# Fitting a nanobody to the helical face of a phage protein

The surface this nanobody covers is largely helical, with acidic and basic side chains set among hydrophobic ones. It belongs to a phage protein from Pseudomonadota. The structures here are predictions, and every verdict on binding reflects a model's assessment of the interface rather than a measurement.

Target: MQKLTLDYIKSLIVNADYQRFGDALTVCVLTLKNGFTVTGESACINKADFDADIGQKIAYDNAVEKIWQLEGYLAVQRKYEAAL

Starting nanobody: DVQLVESGGGLVQAGGSLRVSCAASGRTDSIRTMGWFRQAPGKEREFVAAISLISDSTYYADSVKGRFTISRDSAKNTVYLQMNSLKPEDTAVYYCAAGLKNDLFHSRSSSSYSYWGQGTQVTVSS

The predicted pose of the binder on its target:
Amino acid sequence: MQKLTLDYIKSLIVNADYQRFGDALTVCVLTLKNGFTVTGESACINKADFDADIGQKIAYDNAVEKIWQLEGYLAVQRKYEAAL
Amino acid sequence: DVQLVESGGGLVQAGGSLRVSCAASGRTDSIRTMGWFRQAPGKEREFVAAISLISDSTYYADSVKGRFTISRDSAKNTVYLQMNSLKPEDTAVYYCAAGLKNDLFHSRSSSSYSYWGQGTQVTVSS
């Protein structure tokens, strides 16, 4: 039974799309190998603090966290099913 | 109860390079972010660099971009700061910090970090 690693999580991602909305919102859409998508968002409170690179990084990070949750659930579900 | 131990500080000539390390031990599975801060005598502690352990996204202070690189070795729960093209103004005590939140927007604030190392001295001579 293999432990989940960041390298494995990143290997599931086949595409990353970014879209800015207004002055302060960045949305990241990650497409996974199986075609499933997850999103992450970054909102900057102050326009003067806005940095497009930081906004994209935060949105990406929030999307990747959802992949961790999905893969964590699958690992537990597979273990549960194996014990039936 | 996370413990952070820095190492690798020292004296280096301007233009030189130095690599500092931070080893985390204890309940490290709860750590979401690790970062480096520094404090020169008479100055406030300032942000240097951070890395998300969730995604490997990295963040740098403007004053060190292009010269410093933060990285990690997940097998050893160790974070590194490679410091190139060092300047006398980089002289400071460098502190490792660990945060329990995945809040990279605030990763540049010392208040976002729950655990701190004792620091390692970096001195850059002209």
């Amino acid at each position: 039974m293999q432990k989940l690693t960041l390298d494995y999580i990143k290997s599931l991602i086949v595409n990353a799309d970014y879209q800015r909305f207004g002055d302060a919102l960045t949305v990241c859409v990650l497409t996974l190998k199986n075609g499933f998508t997850v999103t992450g968002e970054s909102a900057c409170i102050n326009k003067a603090d806005f940095d497009a690179d930081i906004g994209q990084k935060i949105a990406y990070d929030n999307a990747v966290e959802k992949i961790w949750q999905l893969e964590g659930y699958l690992a537990v579900q597979r273990k549960y099913e194996a014990a039936l | 109860d996370v413990q952070l131990v820095e190492s690798g500080g020292g004296l280096v000539q301007a233009g030189g390079s130095l690599r500092v390390s931070c080893a985390a031990s204890g309940r490290t599975d709860s750590i979401r972010t690790m970062g480096w801060f520094r404090q020169a005598p008479g100055k406030e502690r300032e942000f240097v660099a951070a890395i998300s352990l969730i995604s490997d996204s990295t963040y740098y202070a403007d004053s060190v971009k292009g010269r410093f690189t933060i990285s990690r070795d997940s097998a050893k729960n160790t974070v590194y700061l490679q410091m190139n093209s060092l300047k006398p103004e980089d002289t400071a005590v460098y502190y490792c910090a660990a945060g329990l939140k995945n809040d990279l927007f605030h990763s540049r604030s010392s208040s976002s970090y729950s655990y701190w190392g004792q620091g390692t001295q970096v001195t850059v001579s002209s």

Numbering runs sequentially along each chain, with no antibody scheme. At the start, the binder's CDR2 loop reaches from target L6 and K10 to the helix spanning I54 to W68, while CDR3 rests against target I58 and D61. Each round mutates the current lead.

## Around target K57 and D61

Round 1 changes S to T at position 57 in CDR2 and L to A at 104 in CDR3. The variant is a keeper, predicted to bind far better. T57 settles against target K57, which serine only grazed, while A104 gives up leucine's contact with target I58 and D61. Binder R32 also gains bonds to target D61 and N62. Neither mutation can take sole credit.

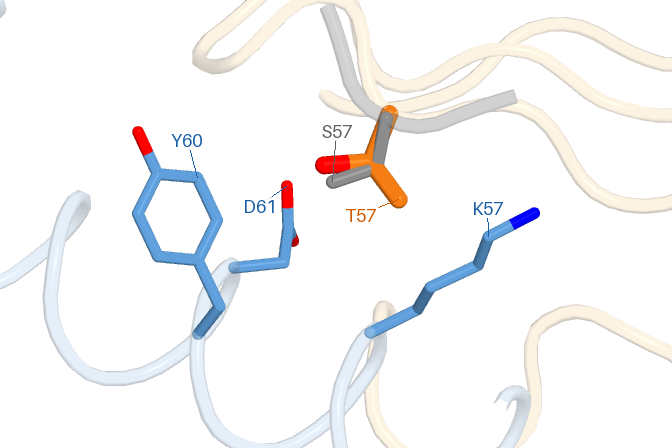
S to T at 57 near target K57, Y60 and D61, with the old side chain gray, the new one orange and target residues blue. These views use one predicted model apiece and draw its polar contacts as dashes; a bond that most other predictions lack is treated as absent in the text.

Round 2 changes T to I at 58 in CDR2. Predicted binding remains comparable, so the lead stands. Either residue hydrogen-bonds to target K57 through its backbone, which probably explains the tolerance.

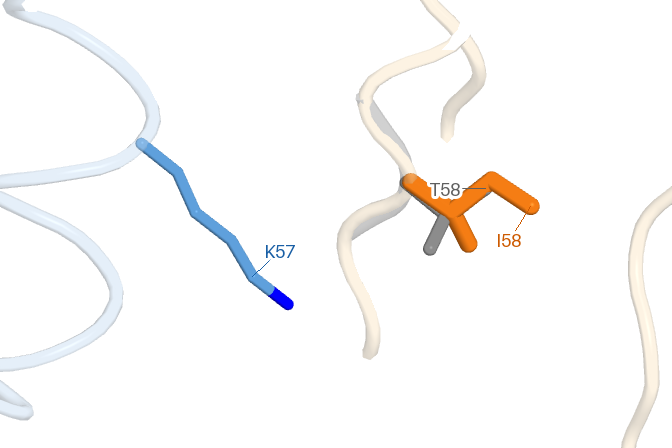
T to I at 58, with target K57.

Round 3 changes R to N at 32 in CDR1 and S to K at 52 in CDR2. Against the current lead, modelled binding is judged far worse. R32 had salt bridges to target D61 and E65, and S52 a hydrogen bond to D61. The variant cannot be placed reliably, so its contacts are unknown.

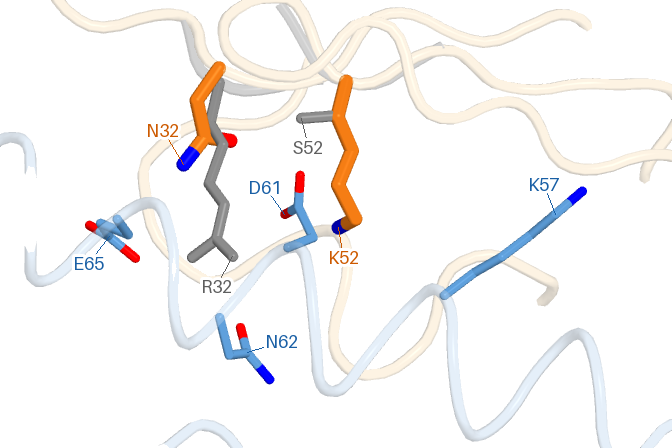
R to N at 32 and S to K at 52, overlaid on the earlier pose near target D61, N62 and E65.

Round 4 changes T to E at 58 and Y to E at 59 in CDR2, and F to I at 105 in CDR3. Incorporating them is expected to reduce affinity. E58 keeps the backbone bond, but both aromatic residues' contacts with target I58 vanish, as does framework K65's salt bridge to target D51. Poorer hydrophobic cover may contribute.

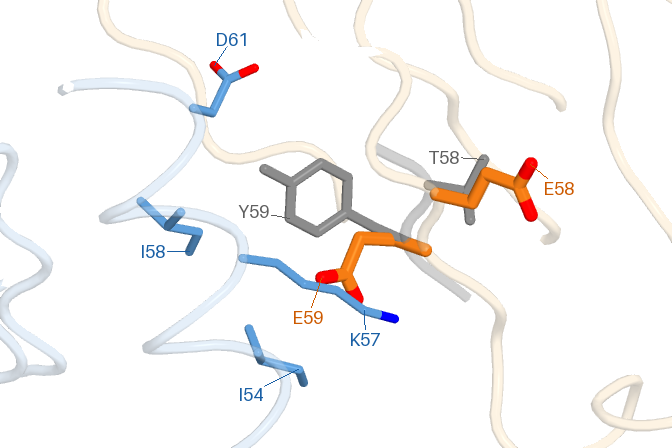
Y to E at 59 and T to E at 58, with target I54, K57 and I58.

Round 5 changes S to V at 52 and T to S at 57. In the model, this looks like a far worse binder, with no dependable pose. Valine cannot supply serine's hydrogen bond to target D61, and S57 lacks a methyl group that may help it lean on target K57.

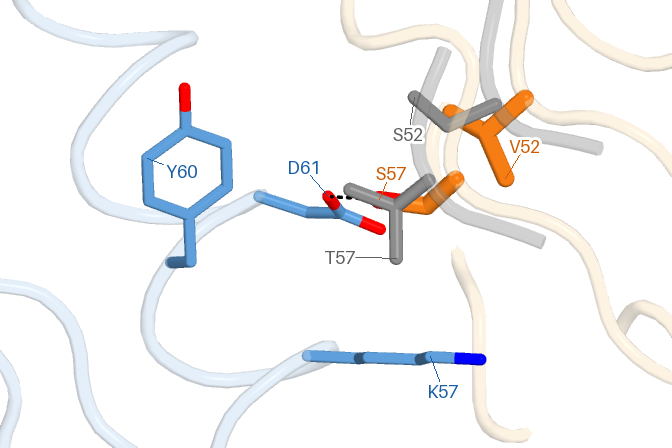
T to S at 57 and S to V at 52, with target K57, Y60 and D61.

## The acidic patch and W68

Round 6 changes Y to S at 59 and N to R at 102 in CDR3. The variant is predicted to bind better and becomes the lead. The pose shifts, and S59 gives up tyrosine's hold on target K57 and I58. Where N102 only brushed target E65, R102 forms a salt bridge and also hydrogen-bonds to target N62. Binder R32 lets go of this patch, so one arginine seems to relieve another.

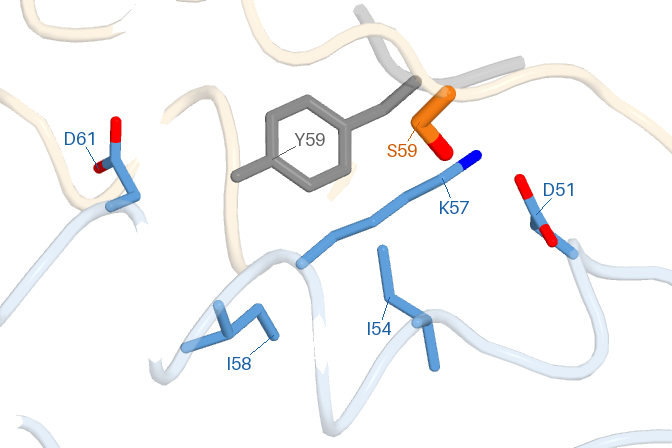
Y to S at 59, with target I54, K57 and I58.

Round 7 changes S to T at 52. Computed binding deteriorates sharply. Threonine keeps the hydrogen bond to target D61 and presses against that residue, while binder H106 loses its own bond to it. The extra methyl may crowd a tight spot.

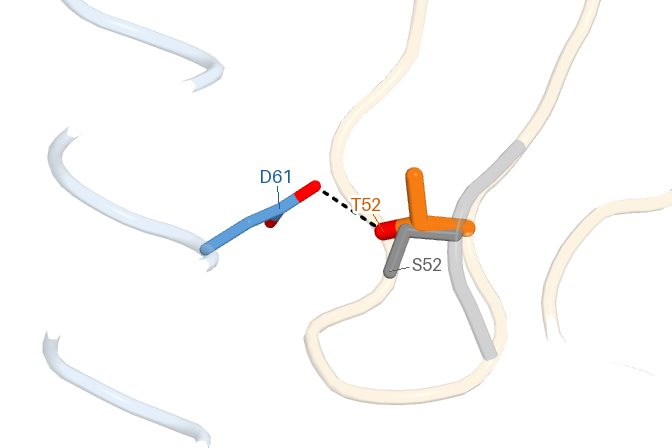
S to T at 52, with target D61.

Round 8 changes I to R at 54 in CDR2. Its predicted binding is judged better than the current lead's, and it carries forward. Isoleucine merely lay against target E65. Arginine forms a salt bridge with it and rests on target W68, keeping the backbone bond there. A long, positive side chain plausibly suits an acid beside an aromatic ring. Binder R102 also gains a bridge to target D61.

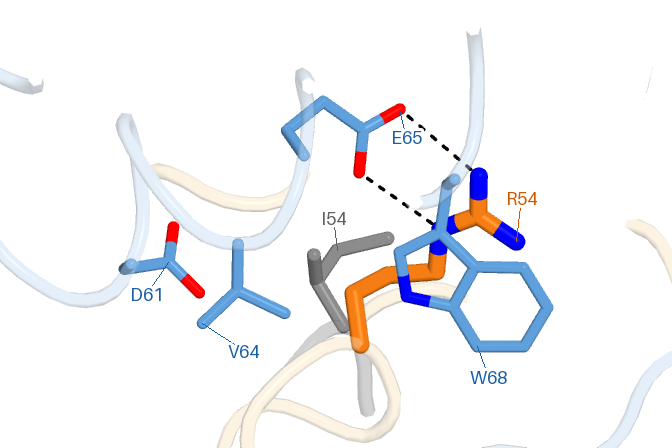
I to R at 54, with target E65 and W68.

Round 9 changes D to L at 29 in CDR1 and R to K at 54. Together they are expected to cut affinity steeply. L29 loses a faint contact with target K3. K54 keeps only the backbone bond to target W68, and binder R102's salt bridges disappear, though R32 regains target E65. Positive charge alone may not be enough at 54.

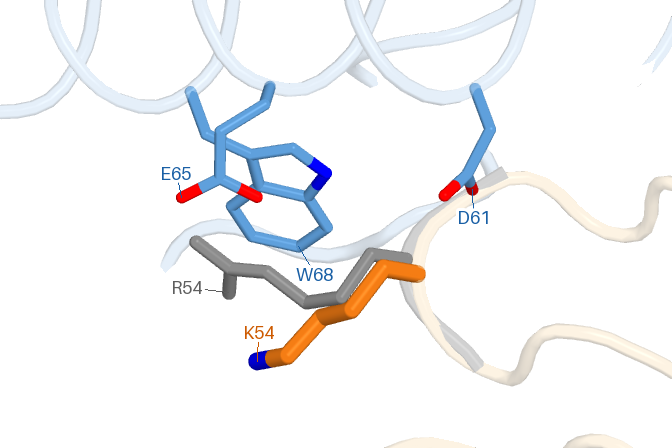
R to K at 54, with target D61, E65 and W68.

## From the N-terminal helix to D61

Round 10 changes S to K at 52 and D to E at 56 in CDR2. The prediction looks far worse, and no convincing pose emerges. D56 had touched target L6 and paired with K10. Glutamate preserves that charge, so the bulky lysine at 52 is the likelier culprit, though it is not tested alone.

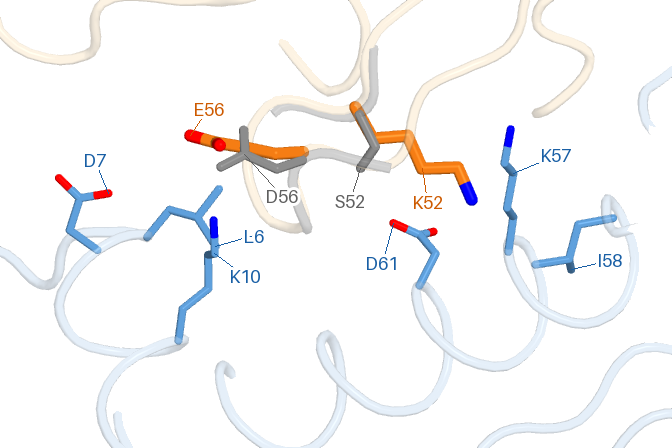
D to E at 56 and S to K at 52, overlaid on the earlier pose near target L6, K10 and D61.

Round 11 changes R back to N at 102. The variant is dropped, predicted to bind worse. Salt bridges to target D61 and E65 and a hydrogen bond to N62 give way to a hydrogen bond with E65. This isolates arginine's value, which likely lies in its charge and reach.

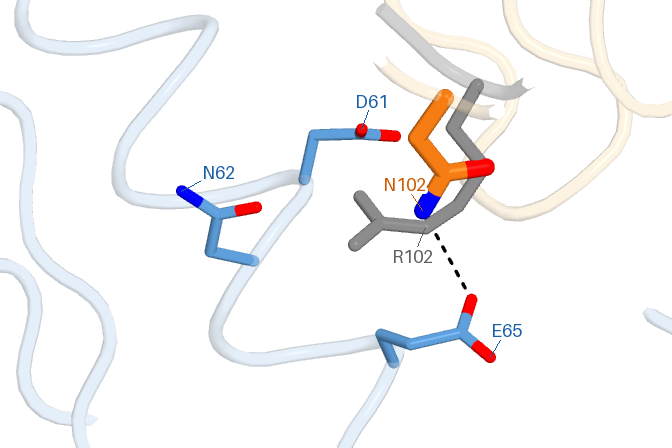
R to N at 102, with target D61, N62 and E65.

Round 12 changes S to Y at 52, D to Y at 56 and T to I at 57. Modelled binding falls a long way, and the binder's placement is uncertain. The mutations remove the serine bonded to target D61 and the acid paired with target K10, while adding bulk that CDR2 may not accommodate.

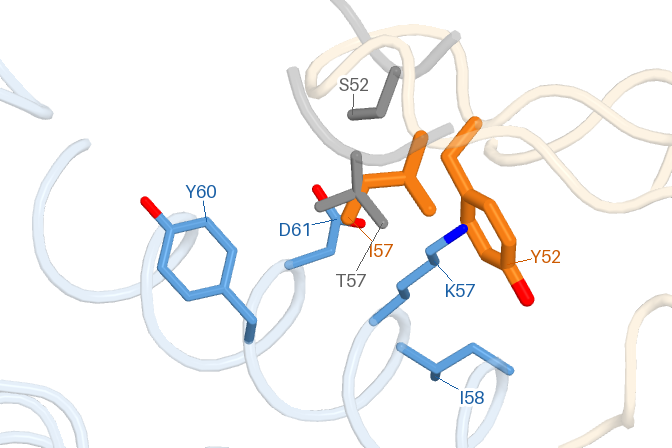
T to I at 57 and S to Y at 52, with target K57, Y60 and D61.

## Along the helix from K57 to W68

Round 13 changes R to K at 32, S to L at 59 and A to L at 104. Predicted binding is judged better, making this the lead. Position 32 has no stable contact before or after. L59 lies against target K57, which serine scarcely reached, and L104 covers target I58 and D61, where alanine made no lasting contact. Added packing probably helps, although round 1 fared well while removing that same L104.

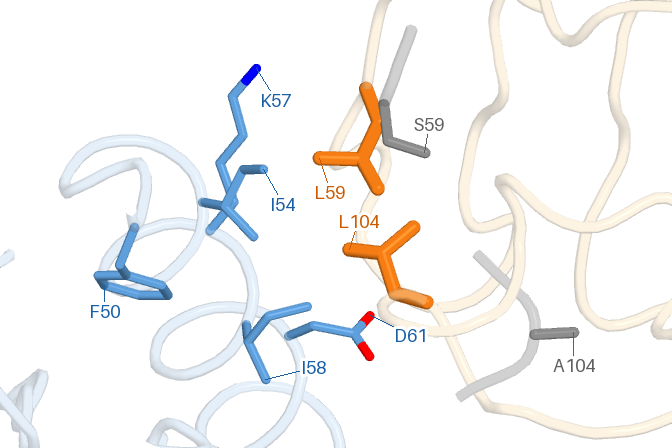
S to L at 59 and A to L at 104, with target K57, I58 and D61.

Round 14 changes S to G at 52 and R to L at 54. These are expected to lower affinity greatly. Glycine loses the hydrogen bond to target D61, and leucine stays on target W68 but cannot form a salt bridge with E65. Binder D56 also parts from target K10.

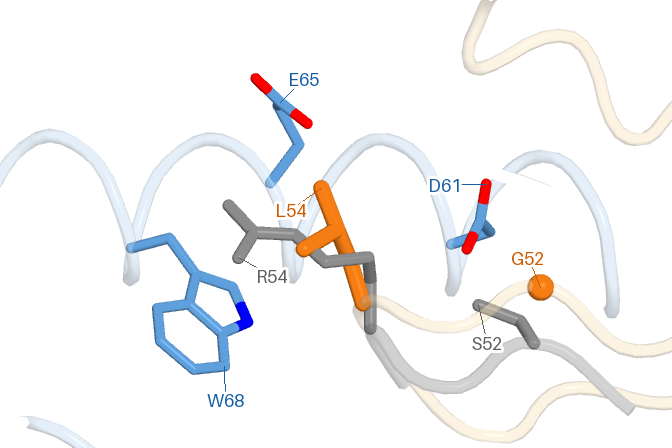
R to L at 54 and S to G at 52, with target D61, E65 and W68.

Round 15 changes S to V at 55 in CDR2 and R to H at 102. The model sees a far worse binder. V55 still nestles against target Y60, D61 and V64 but lacks serine's hydrogen bond to D61. Histidine, shorter and mostly neutral, hydrogen-bonds to that acid but loses arginine's salt bridges. Either loss could matter.

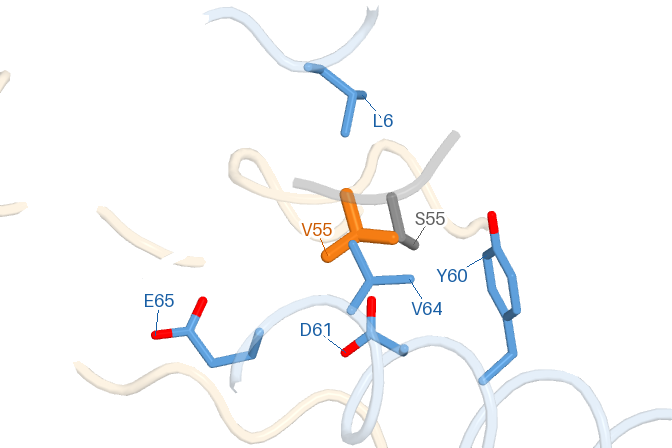
S to V at 55, with target Y60, D61 and V64.

Round 16 changes S to N at 52, R to K at 54 and T to Y at 58. The variant is discarded, predicted to bind far worse. N52 still bonds to target D61, and Y58 keeps the backbone bond to target K57. K54 again misses the bridge to target E65 and the packing against W68, a plausible part of the decline.

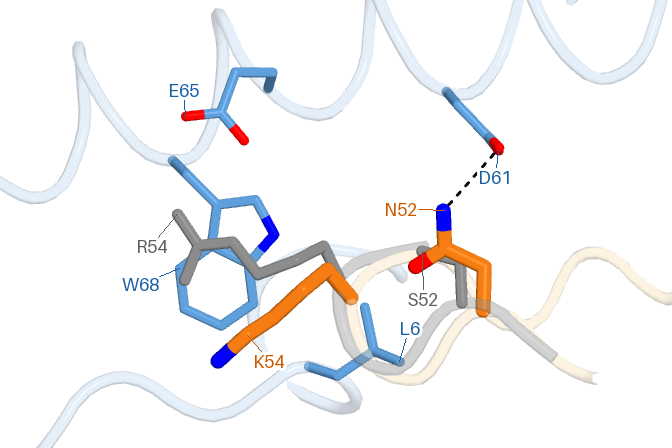
R to K at 54 and S to N at 52, with target D61, E65 and W68.

## What the target wants

The best design is the round 13 lead, predicted to bind far better than the start, with a confidently modelled interface. It carries K32, R54, T57, L59 and R102.

Final nanobody: DVQLVESGGGLVQAGGSLRVSCAASGRTDSIKTMGWFRQAPGKEREFVAAISLRSDTTLYADSVKGRFTISRDSAKNTVYLQMNSLKPEDTAVYYCAAGLKRDLFHSRSSSSYSYWGQGTQVTVSS

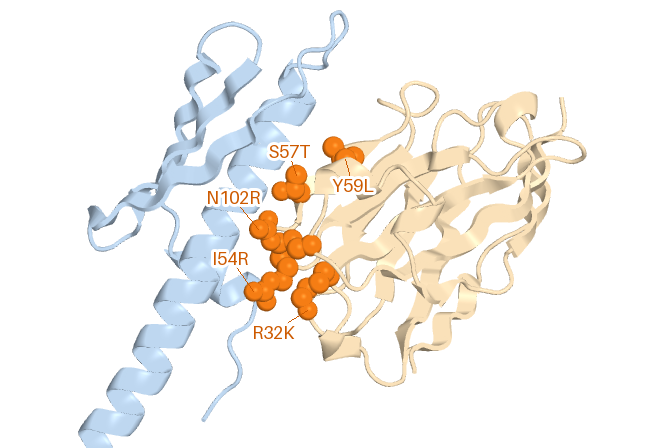
The final complex, with the target pale blue, the binder pale orange and side chains that differ from the start as orange spheres.

The predictions favor a binder built around target D61 and E65. Arginine at binder position 54 spans E65 and W68, and arginine at 102 engages both acids. Each is supported by a single mutation.

Small hydroxyl side chains at binder 52 and 55 hydrogen-bond to target D61. Every variant replacing S52 fares far worse, though only threonine is tested alone. With less certainty, the predictions favor T57 and L59 against target K57, L104 over target I58, and an acid at 56 facing target K10. Position 58 works through its backbone and tolerates isoleucine.

The changes to avoid, on this computed evidence, are replacing S52, trading either arginine for a shorter or uncharged residue, and stripping hydrophobic cover from target I58 at several positions at once.